The surface this binder covers is a patch of strands and loops with a helix along one side. Its middle is greasy and aromatic, and charged residues sit around it. It belongs to the tRNA threonylcarbamoyladenosine biosynthesis protein TsaE, from the unclassified Parcubacteria group; TsaE proteins help bacteria make a modified base in tRNA. The binder is a nanobody, a single antibody domain that reaches its target mostly through three loops, CDR1, CDR2 and CDR3.

Here is the target sequence: MVKHRIFKVIGARDMNRVAKWIMGYVHSGLRSRATVLALKGDLGTGKTTFVKALSNVCRAQSRAVSPSFVLLRTYKSADNTKIHHIDAWRISSRDMGYLGFDAIVQDPRAIVCVEWADRVKSVMPRRTIWMNFQHISINERKVTVKFFV

And here is the nanobody we start from: QVQLQESGGGLVQAGGSLRLSCTVSGRTESLLIKGWFRQAAGKGREFVAAMIWRSGNTYHTDSVKGRFTISKDSAKNTMYLQMNSLKPEDTAVYYCAHEGLTSSSNGYTITVNWGQGTQVTVSS

Predicted starting complex, target first:
Amino acid sequence: MVKHRIFKVIGARDMNRVAKWIMGYVHSGLRSRATVLALKGDLGTGKTTFVKALSNVCRAQSRAVSPSFVLLRTYKSADNTKIHHIDAWRISSRDMGYLGFDAIVQDPRAIVCVEWADRVKSVMPRRTIWMNFQHISINERKVTVKFFV
Amino acid sequence: QVQLQESGGGLVQAGGSLRLSCTVSGRTESLLIKGWFRQAAGKGREFVAAMIWRSGNTYHTDSVKGRFTISKDSAKNTMYLQMNSLKPEDTAVYYCAHEGLTSSSNGYTITVNWGQGTQVTVSS
Repeated sequence: MVKHRIFKVIGARDMNRVAKWIMGYVHSGLRSRATVLALKGDLGTGKTTFVKALSNVCRAQSRAVSPSFVLLRTYKSADNTKIHHIDAWRISSRDMGYLGFDAIVQDPRAIVCVEWADRVKSVMPRRTIWMNFQHISINERKVTVKFFV
Repeated sequence: QVQLQESGGGLVQAGGSLRLSCTVSGRTESLLIKGWFRQAAGKGREFVAAMIWRSGNTYHTDSVKGRFTISKDSAKNTMYLQMNSLKPEDTAVYYCAHEGLTSSSNGYTITVNWGQGTQVTVSS
């Protein structure tokens, strides 16, 4: 069953509220696979701000544990959660596989954030959580989360 | 131990060309992505170019697109960076890096290895 949750986000710091909700959802169930978040929205709508908020909520290390070839960053948190941030702007669905995406999405301790996931829809897991970031005004964003129960 | 060895750096006049090489030895891990970073004096290390090793698909930072070409020789386990139309702002230490993924009972580990760097100096 698919459900939607809508957040009215005022200012960049308020993105922490969205990240906390995501982590509550992640922890509320027994997971056999990674939680995959597809981040949609135009530049400047808060996608990167959300990933930073998520890593802060998880108390992840501020420095990535991999060098980031601009395509993939990995952060490790104190509770052994891994946060992978993938920018799919310039990569194909086949290259997602060659980057190890299949192994990453099998890890129940991983949260995988994919920006520009529309470009790689064919490899996104069926139960991917789609997050749509929309500009409303100079200090307001709307974040719509589509998730499964 | 995995080792990366760069070569081909040097001094060249603006508008000139250089070809950098990176050879990997001692490695048994699955190679995901291999590429080049550079570090100018007083700056942080920045991305230059990368290749998804198995597909050969390449990615470049905007400032070098059209001027630098990354390629490989799989038989020699060697990656190249052809640098054309060099500018003084390309002056930096260039580092080769590779990222591998190793599966384990607890999931996976991403490992990163760096070369020692090779100096590229572009004079006016």

Both chains are numbered sequentially from the first residue shown, so these are not the usual antibody numbers. Nobody has made or tested any of these binders: the structures are computed, and so is every effect on binding.

Let me walk you over the starting interface. At its center is the target's Phe69, on a loop. The binder surrounds it with Ile33 from CDR1, Ala50 from CDR2, and the framework residues Phe37 and Phe47. Next door, on the target's helix, Leu99 meets the binder's Leu32, Ile33 and Ile52. A little further along that helix are Asp95 and Tyr98. The binder's Ser55 and Asn57 hydrogen-bond to Asp95, while Arg54 lies against Tyr98. At one edge, the binder's Tyr59 contacts the target's Leu71, Arg90 and Ile91. At another, CDR3 brings Tyr108 to the target's Lys82, His84, Ile104 and Asp107. Val112 and Trp114 cover Pro67.

From here we change the binder a little at a time, always starting from the best version so far, which I'll call the working design.

The first step is Ile33Gly, in CDR1. Ile33 fills space between the target's Phe69 and Leu99, and glycine has no side chain to put there. The substitution is computed to be unfavorable, so isoleucine stays. The model gives no dependable placement for the variant, so we can't list new contacts. The likely reason is simply lost greasy surface in the middle of the patch.

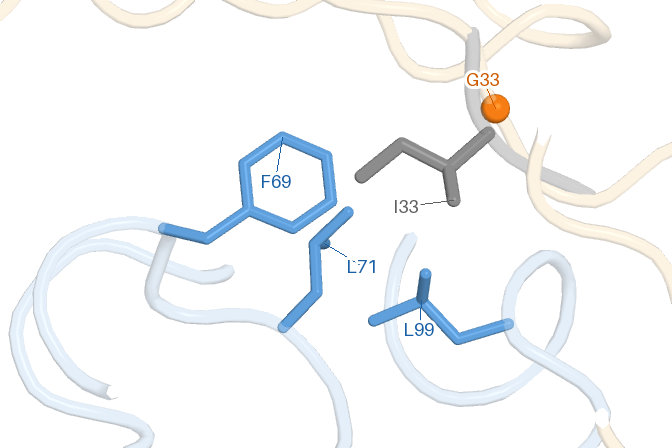
Ile33Gly beside the target's Phe69, Leu71 and Leu99, with the old residue in gray, the new one in orange and the target in blue. Dashes in these pictures mark polar contacts in a single prediction; the text counts only contacts that most of the models share.

Now to CDR2, and Ser55Leu. Ser55 is small and polar; it hydrogen-bonds to the target's Asp95 and rests against Tyr98. Leucine is bigger and can't form that hydrogen bond through its side chain. Predicted binding is far weaker, and the working design keeps its serine. The variant's pose is too uncertain to read contacts from, but losing a polar partner for Asp95 probably contributes.

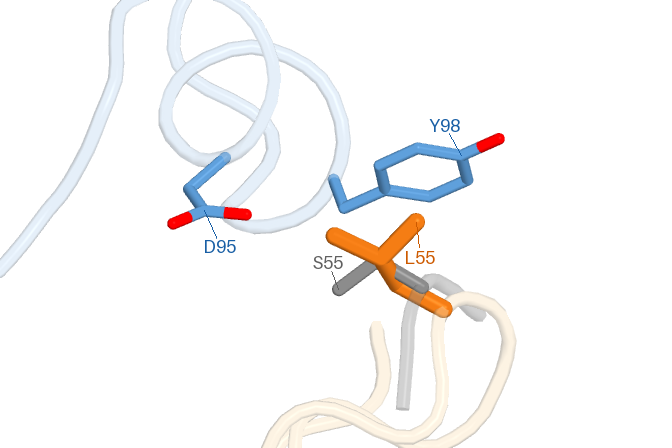
Ser55Leu near the target's Asp95 and Tyr98.

The next step is a quiet one chemically: Leu101Ile, in CDR3. Leu101 only grazes the target's Gly100 and Ala103, and isoleucine has the same size and greasiness in a different shape. Predicted binding is essentially unchanged, and leucine is retained. The new side chain still grazes Ala103, though no longer Gly100. With contacts this light, a near-equal swap plausibly has little to disturb.

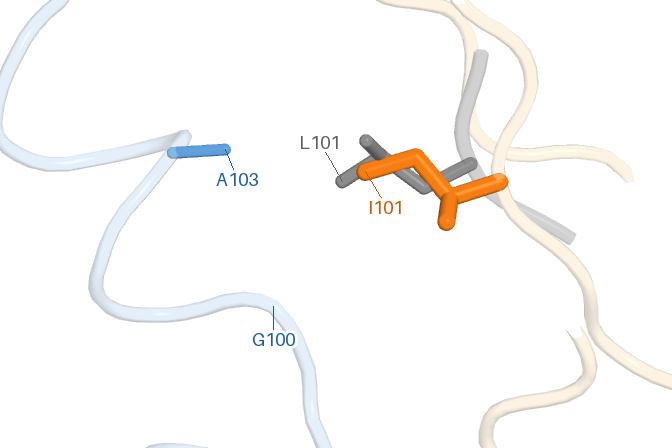
Leu101Ile at the target's Gly100 and Ala103.

Further along CDR3 we try Tyr108Lys. Tyr108 is busy: its backbone hydrogen-bonds to the target's Lys82, its side chain hydrogen-bonds to His84, and it also lies against Lys82, His84, Ile104 and Asp107. Lysine swaps the aromatic ring for a flexible, positively charged chain. This variant scores below the working design, so tyrosine remains. Its interface isn't predicted reliably. One plausible cost is a second positive charge near Lys82, along with the loss of the ring.

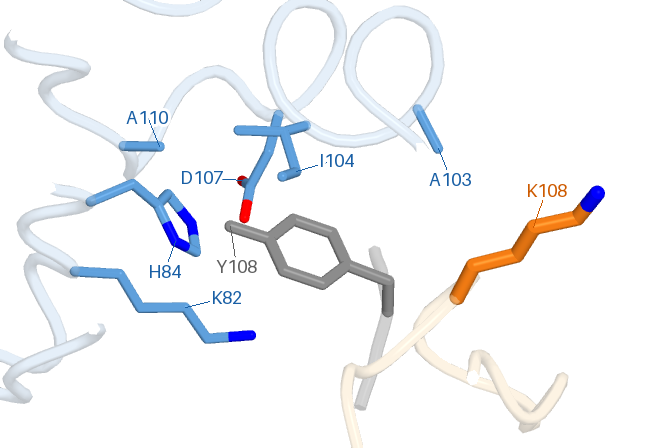
Tyr108Lys among the target's Lys82, His84, Ile104 and Asp107.

So what about the opposite charge at the same place? Tyr108Glu replaces the same set of contacts with a shorter, negative side chain, which could in principle suit Lys82 but not Asp107. It is predicted to be very harmful, more clearly so than lysine, and we go back to tyrosine. Again there is no trustworthy pose to inspect. Since both charges lose, the aromatic ring itself is probably part of what this spot uses.

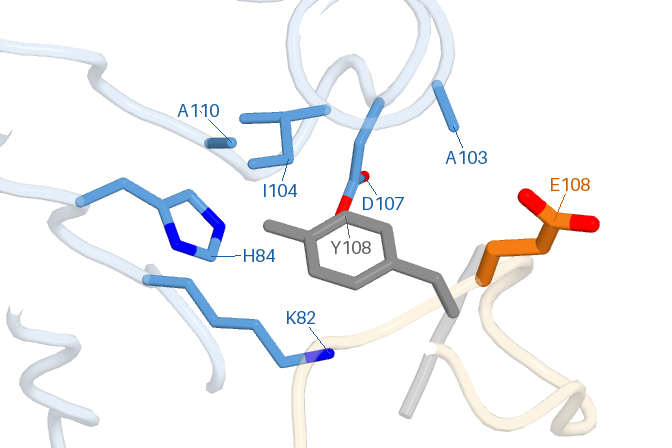
Tyr108Glu facing the target's Lys82, His84, Ile104 and Asp107.

Back in CDR2, the step is Ile52Arg. Ile52 lies against the target's Asp95, Tyr98 and Leu99. Arginine might look tempting beside Asp95, but it also brings a long charged chain up to Leu99. Predicted binding drops sharply, and isoleucine stays in place. The model doesn't settle on a pose, so whether arginine ever reaches Asp95 is unknown. A fair inference is that a possible charge pairing doesn't repay the loss of a compact greasy side chain.

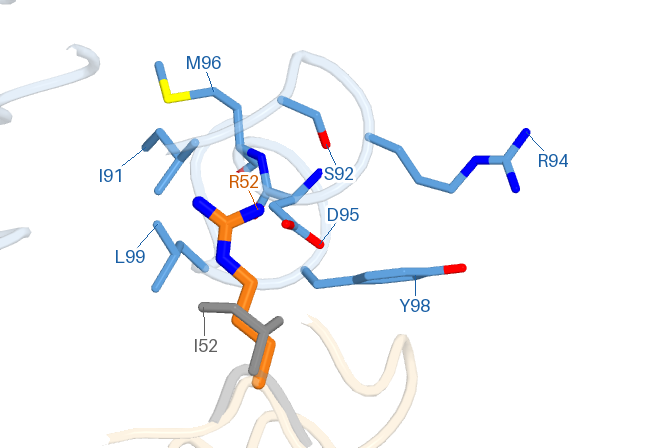
Ile52Arg, laid onto the earlier design's pose, near the target's Asp95, Tyr98 and Leu99.

We return to the light contact in CDR3 with Leu101Val. Leu101 still grazes Gly100 and Ala103 of the target, and valine is greasy too, but one carbon smaller. Here the substitution is computed to be unfavorable, and leucine is kept. No contacts can be assigned to valine with any assurance. Isoleucine, which matches leucine in size, costs nothing, so the lost bulk may be what matters.

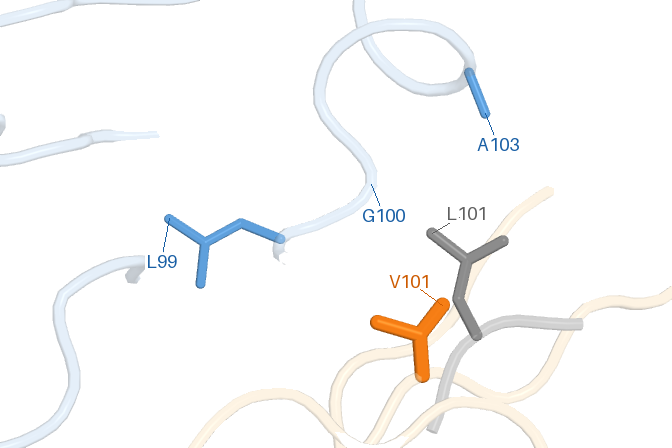
Leu101Val by the target's Leu99, Gly100 and Ala103.

This step carries two substitutions: Tyr59Ala + Tyr108Phe. In CDR2, Tyr59 lies against the target's Leu71, Arg90 and Ile91, and its side chain hydrogen-bonds to the backbone of Arg90. Alanine gives up nearly all of that. In CDR3, phenylalanine keeps Tyr108's ring but drops the hydroxyl, and with it the side chain's hydrogen bond to His84. The pair scores far below the working design, and both tyrosines return. The pose is unclear, and the two changes can't be separated. Together they remove a large side chain and polar groups, which is a reasonable suspect.

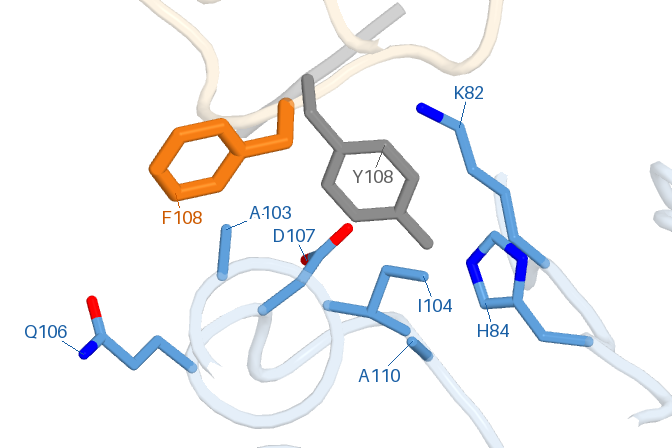
The Tyr108Phe half of the pair, with the target's Lys82, His84, Ile104 and Asp107.

Position 55 comes round again, now as Ser55His. Serine's hydrogen bond to the target's Asp95 and its contact with Tyr98 are what is at stake. Unlike leucine, histidine can hydrogen-bond, but it is much larger than serine. Even so, predicted binding is much reduced, and serine is restored. Nothing firm can be said about where histidine ends up. With leucine and histidine both losing, size looks like a likely problem here, whatever the polarity.

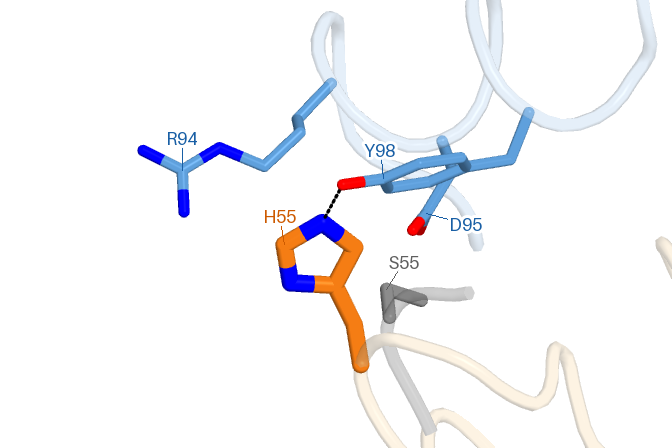
Ser55His close to the target's Arg94, Asp95 and Tyr98.

Another pair follows: Leu32Ile + Ser55Asp. Leu32, in CDR1, lies against the target's Leu99, and isoleucine is a mild change. Aspartate is only modestly larger than serine, but it puts a negative charge opposite the target's own Asp95. Together they are predicted to be severely harmful, so neither is carried forward. The model offers no sure contacts for either residue. Repulsion between the two aspartates is the more obvious suspect, though the pair doesn't prove it.

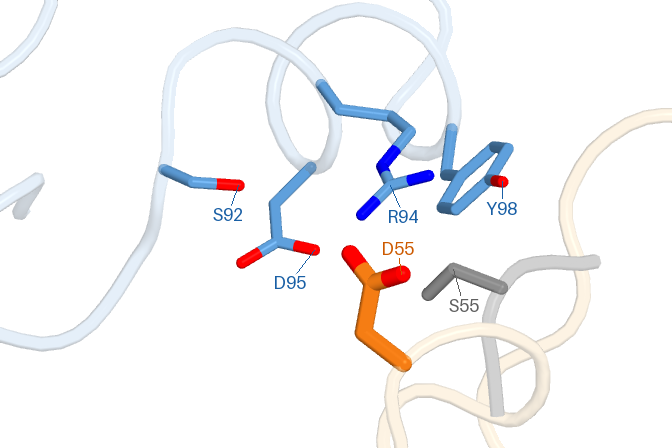
The Ser55Asp half of the pair, near the target's Asp95 and Tyr98.

Next, Lys34Ala + Val112Gly. Lys34, in CDR1, only skims the target's Phe69. Val112, in CDR3, lies against Ser66 and Pro67, and glycine gives up that side chain entirely. This pair is computed to be favorable, and both substitutions enter the working design. Ala34 still skims Phe69, while Gly112 now forms a backbone-to-backbone hydrogen bond with the target's Val65. Elsewhere, the binder's Ala97 and Glu99 reach Pro67 and Ile110 reaches Leu72, while Tyr108 lets go of Ile104. The smaller side chains may let CDR3 settle closer, but we can't say which change earns the gain.

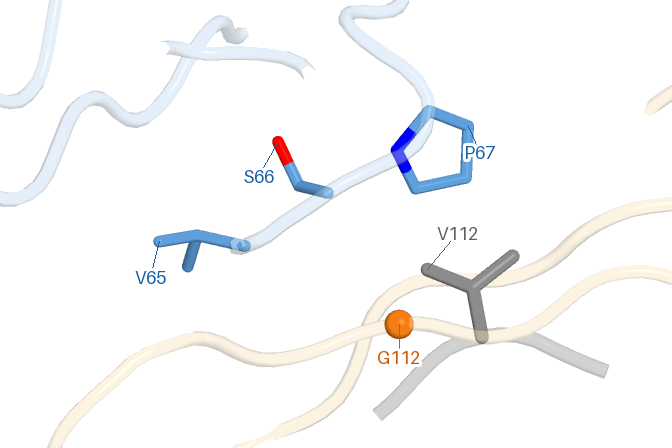
The Val112Gly half of the pair, at the target's Val65, Ser66 and Pro67.

With that as the new base, we try Arg54Met in CDR2. Arg54 lies against the target's Tyr98, and methionine trades its charge for a flexible, uncharged chain. The substitution is predicted to be harmless, no more and no less, and arginine is kept. Methionine covers Tyr98 just as arginine does. That contact apparently doesn't depend on the charge.

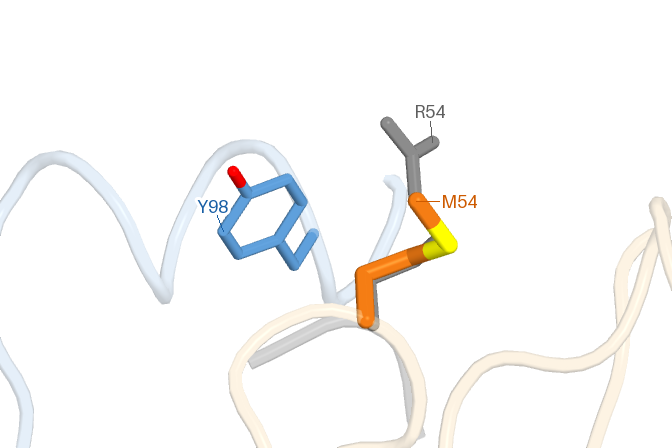
Arg54Met against the target's Tyr98.

In CDR3, the step is Ile110Ser. Ile110 sits against the target's Leu72, His84 and Ile104, and serine is both smaller and polar. Predicted binding is weaker, and the isoleucine goes back in. Serine touches Thr74 instead of those three residues. The binder's Leu101 picks up Ile104, but Glu99 loses Pro67. The likely cause is the greasy contact given up around Leu72 and Ile104.

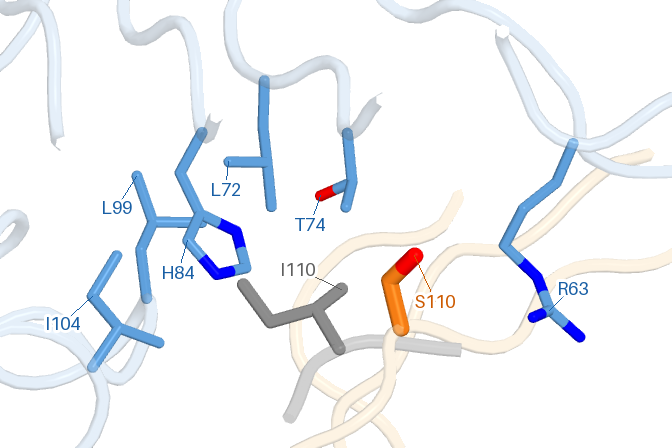
Ile110Ser among the target's Leu72, Thr74, His84 and Ile104.

Now a residue that seems to do very little: Ser104Thr, also in CDR3. Ser104 has no lasting contact with the target, and threonine adds just one methyl group. Yet this version scores above the working design, and threonine is carried forward. Thr104 has no lasting contact either. The interface doesn't explain the gain, so I'd treat it as an observation rather than a principle.

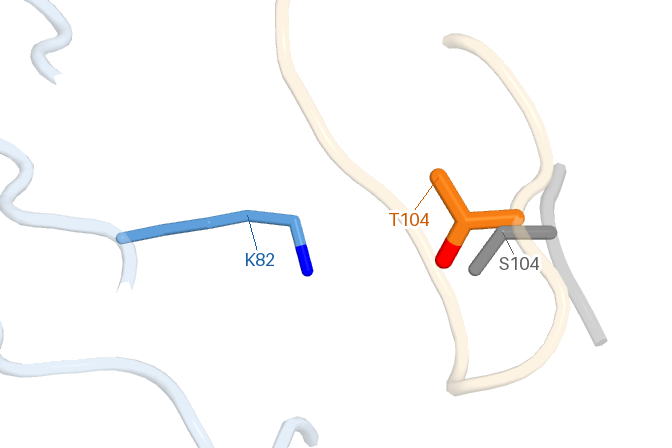
Ser104Thr, with the target's Lys82 as the nearest landmark.

The next substitution, Glu99Leu in CDR3, puts real interactions at risk. Glu99 forms a salt bridge with the target's Arg63, hydrogen-bonds to Ser66, and lies against Pro67 and Phe69. Leucine can't replace the charge or the hydrogen bond. Predicted binding is improved all the same, and leucine joins the working design. Leu99 keeps hold of Phe69 and adds the target's Leu72. It seems that a greasy side chain suits this part of the patch better than the polar contacts it replaces.

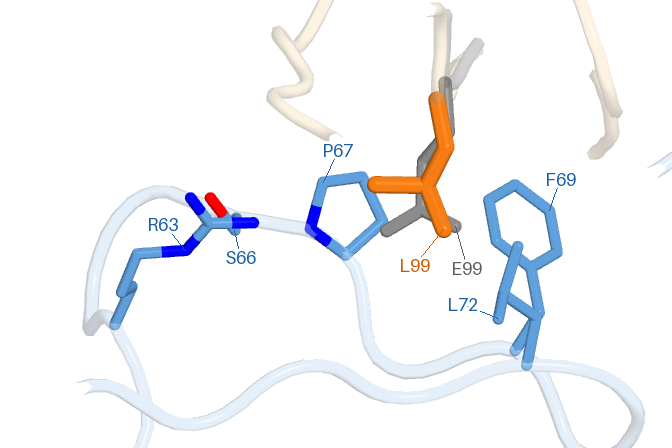
Glu99Leu beside the target's Arg63, Ser66, Pro67, Phe69 and Leu72.

We go back to CDR1 for Leu32Trp. Leu32 now touches both Leu99 and Gly100 of the target, and tryptophan offers a far larger aromatic surface. The substitution is computed to be strongly unfavorable, and leucine stays. On paper the new residue does well: Trp32 keeps both neighbors and adds Leu72 and Ile104, and Tyr108 gains contacts with Lys82 and Asp107. But Ile52 loses Leu71, Leu101 loses Ala103, and Thr109 loses Lys82. Perhaps the bulk pushes its surroundings out of place; the contacts alone don't settle it.

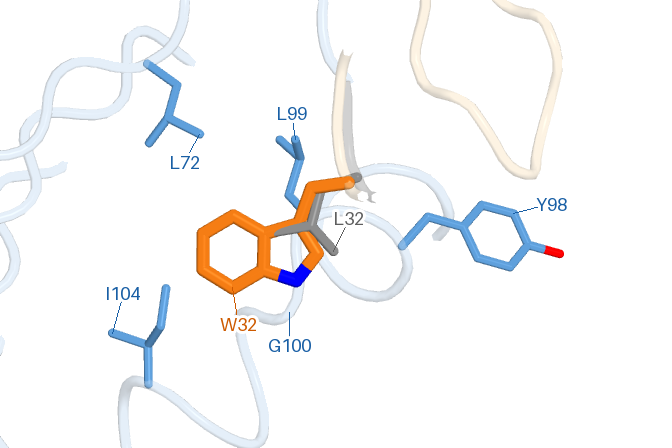
Leu32Trp with the target's Leu72, Leu99, Gly100 and Ile104.

At the same position, Leu32Thr goes the other way, to something smaller and more polar. The contacts at stake are again the target's Leu99 and Gly100. Predicted binding is reduced, though less severely than with tryptophan, and leucine holds its place. Thr32 keeps Leu99 but loses Gly100. Around it, Leu101 shifts from Ala103 to Gly100 and Ile104, Tyr108 regains its backbone hydrogen bond to Lys82, and Tyr59 loses its hydrogen bond to Arg90's backbone. Less greasy contact with the helix is the simplest reading.

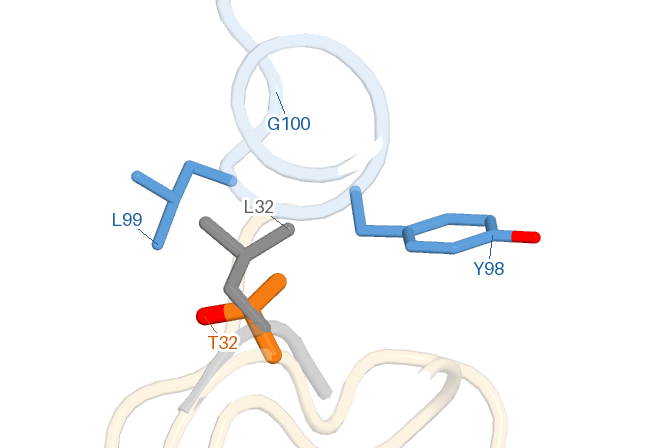
Leu32Thr near the target's Tyr98, Leu99 and Gly100.

The best design overall is therefore the one with Lys34Ala, Val112Gly, Ser104Thr and Glu99Leu together, and its predicted binding is far stronger than the starting nanobody's. Its sequence is: QVQLQESGGGLVQAGGSLRLSCTVSGRTESLLIAGWFRQAAGKGREFVAAMIWRSGNTYHTDSVKGRFTISKDSAKNTMYLQMNSLKPEDTAVYYCAHLGLTSTSNGYTITGNWGQGTQVTVSS

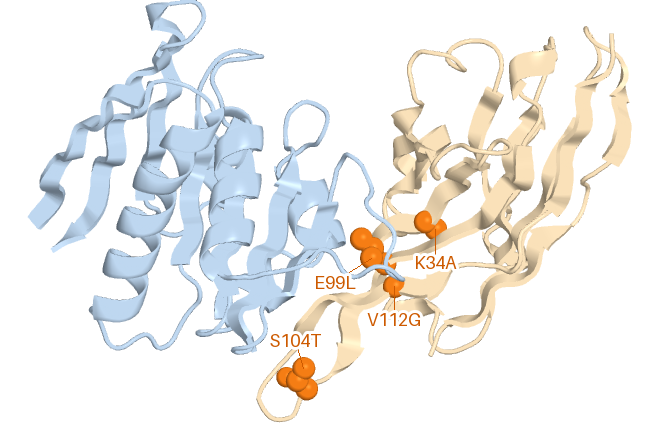
The whole final complex, with the target in pale blue, the binder in pale orange, and the side chains that differ from the start as orange spheres.

So what does this target seem to want from a binder? First, the predictions favor greasy side chains of the right size around Phe69, Leu72 and Leu99. Ile33 and Ile52 do this work in the middle, and removing the side chain at one or placing a charge at the other is costly. At position 32, leucine beats both the larger tryptophan and the smaller, polar threonine; isoleucine there was seen only alongside another change. In CDR3, leucine at 99 and isoleucine at 110 extend the same greasy contact. At 101, leucine and isoleucine serve equally, while valine falls short.

Second, the predictions favor a small, uncharged polar residue facing Asp95. Serine at 55 outdoes leucine and histidine, and the pair containing aspartate fares badly too. Asn57 also hydrogen-bonds to Asp95, but it is never varied. Against Tyr98, position 54 is tolerant: arginine and methionine do equally well.

Third, keep tyrosine at 108, where either charge is harmful. Phenylalanine was tried there only together with the loss of Tyr59, so the value of each hydroxyl remains open, as does Tyr59's own share.

Near Val65 and Pro67, glycine at 112 goes with a gain, but only in company with alanine at 34. Threonine at 104 helps for reasons the interface doesn't show. One feature still looks awkward: the binder's Lys65 sits close to the target's Arg90, like charge near like, and no step tests a replacement.

The broad advice, as far as these predictions go, is to fill the greasy center snugly, meet Asp95 with something small and polar, and avoid putting charge or excess bulk where a compact side chain already fits.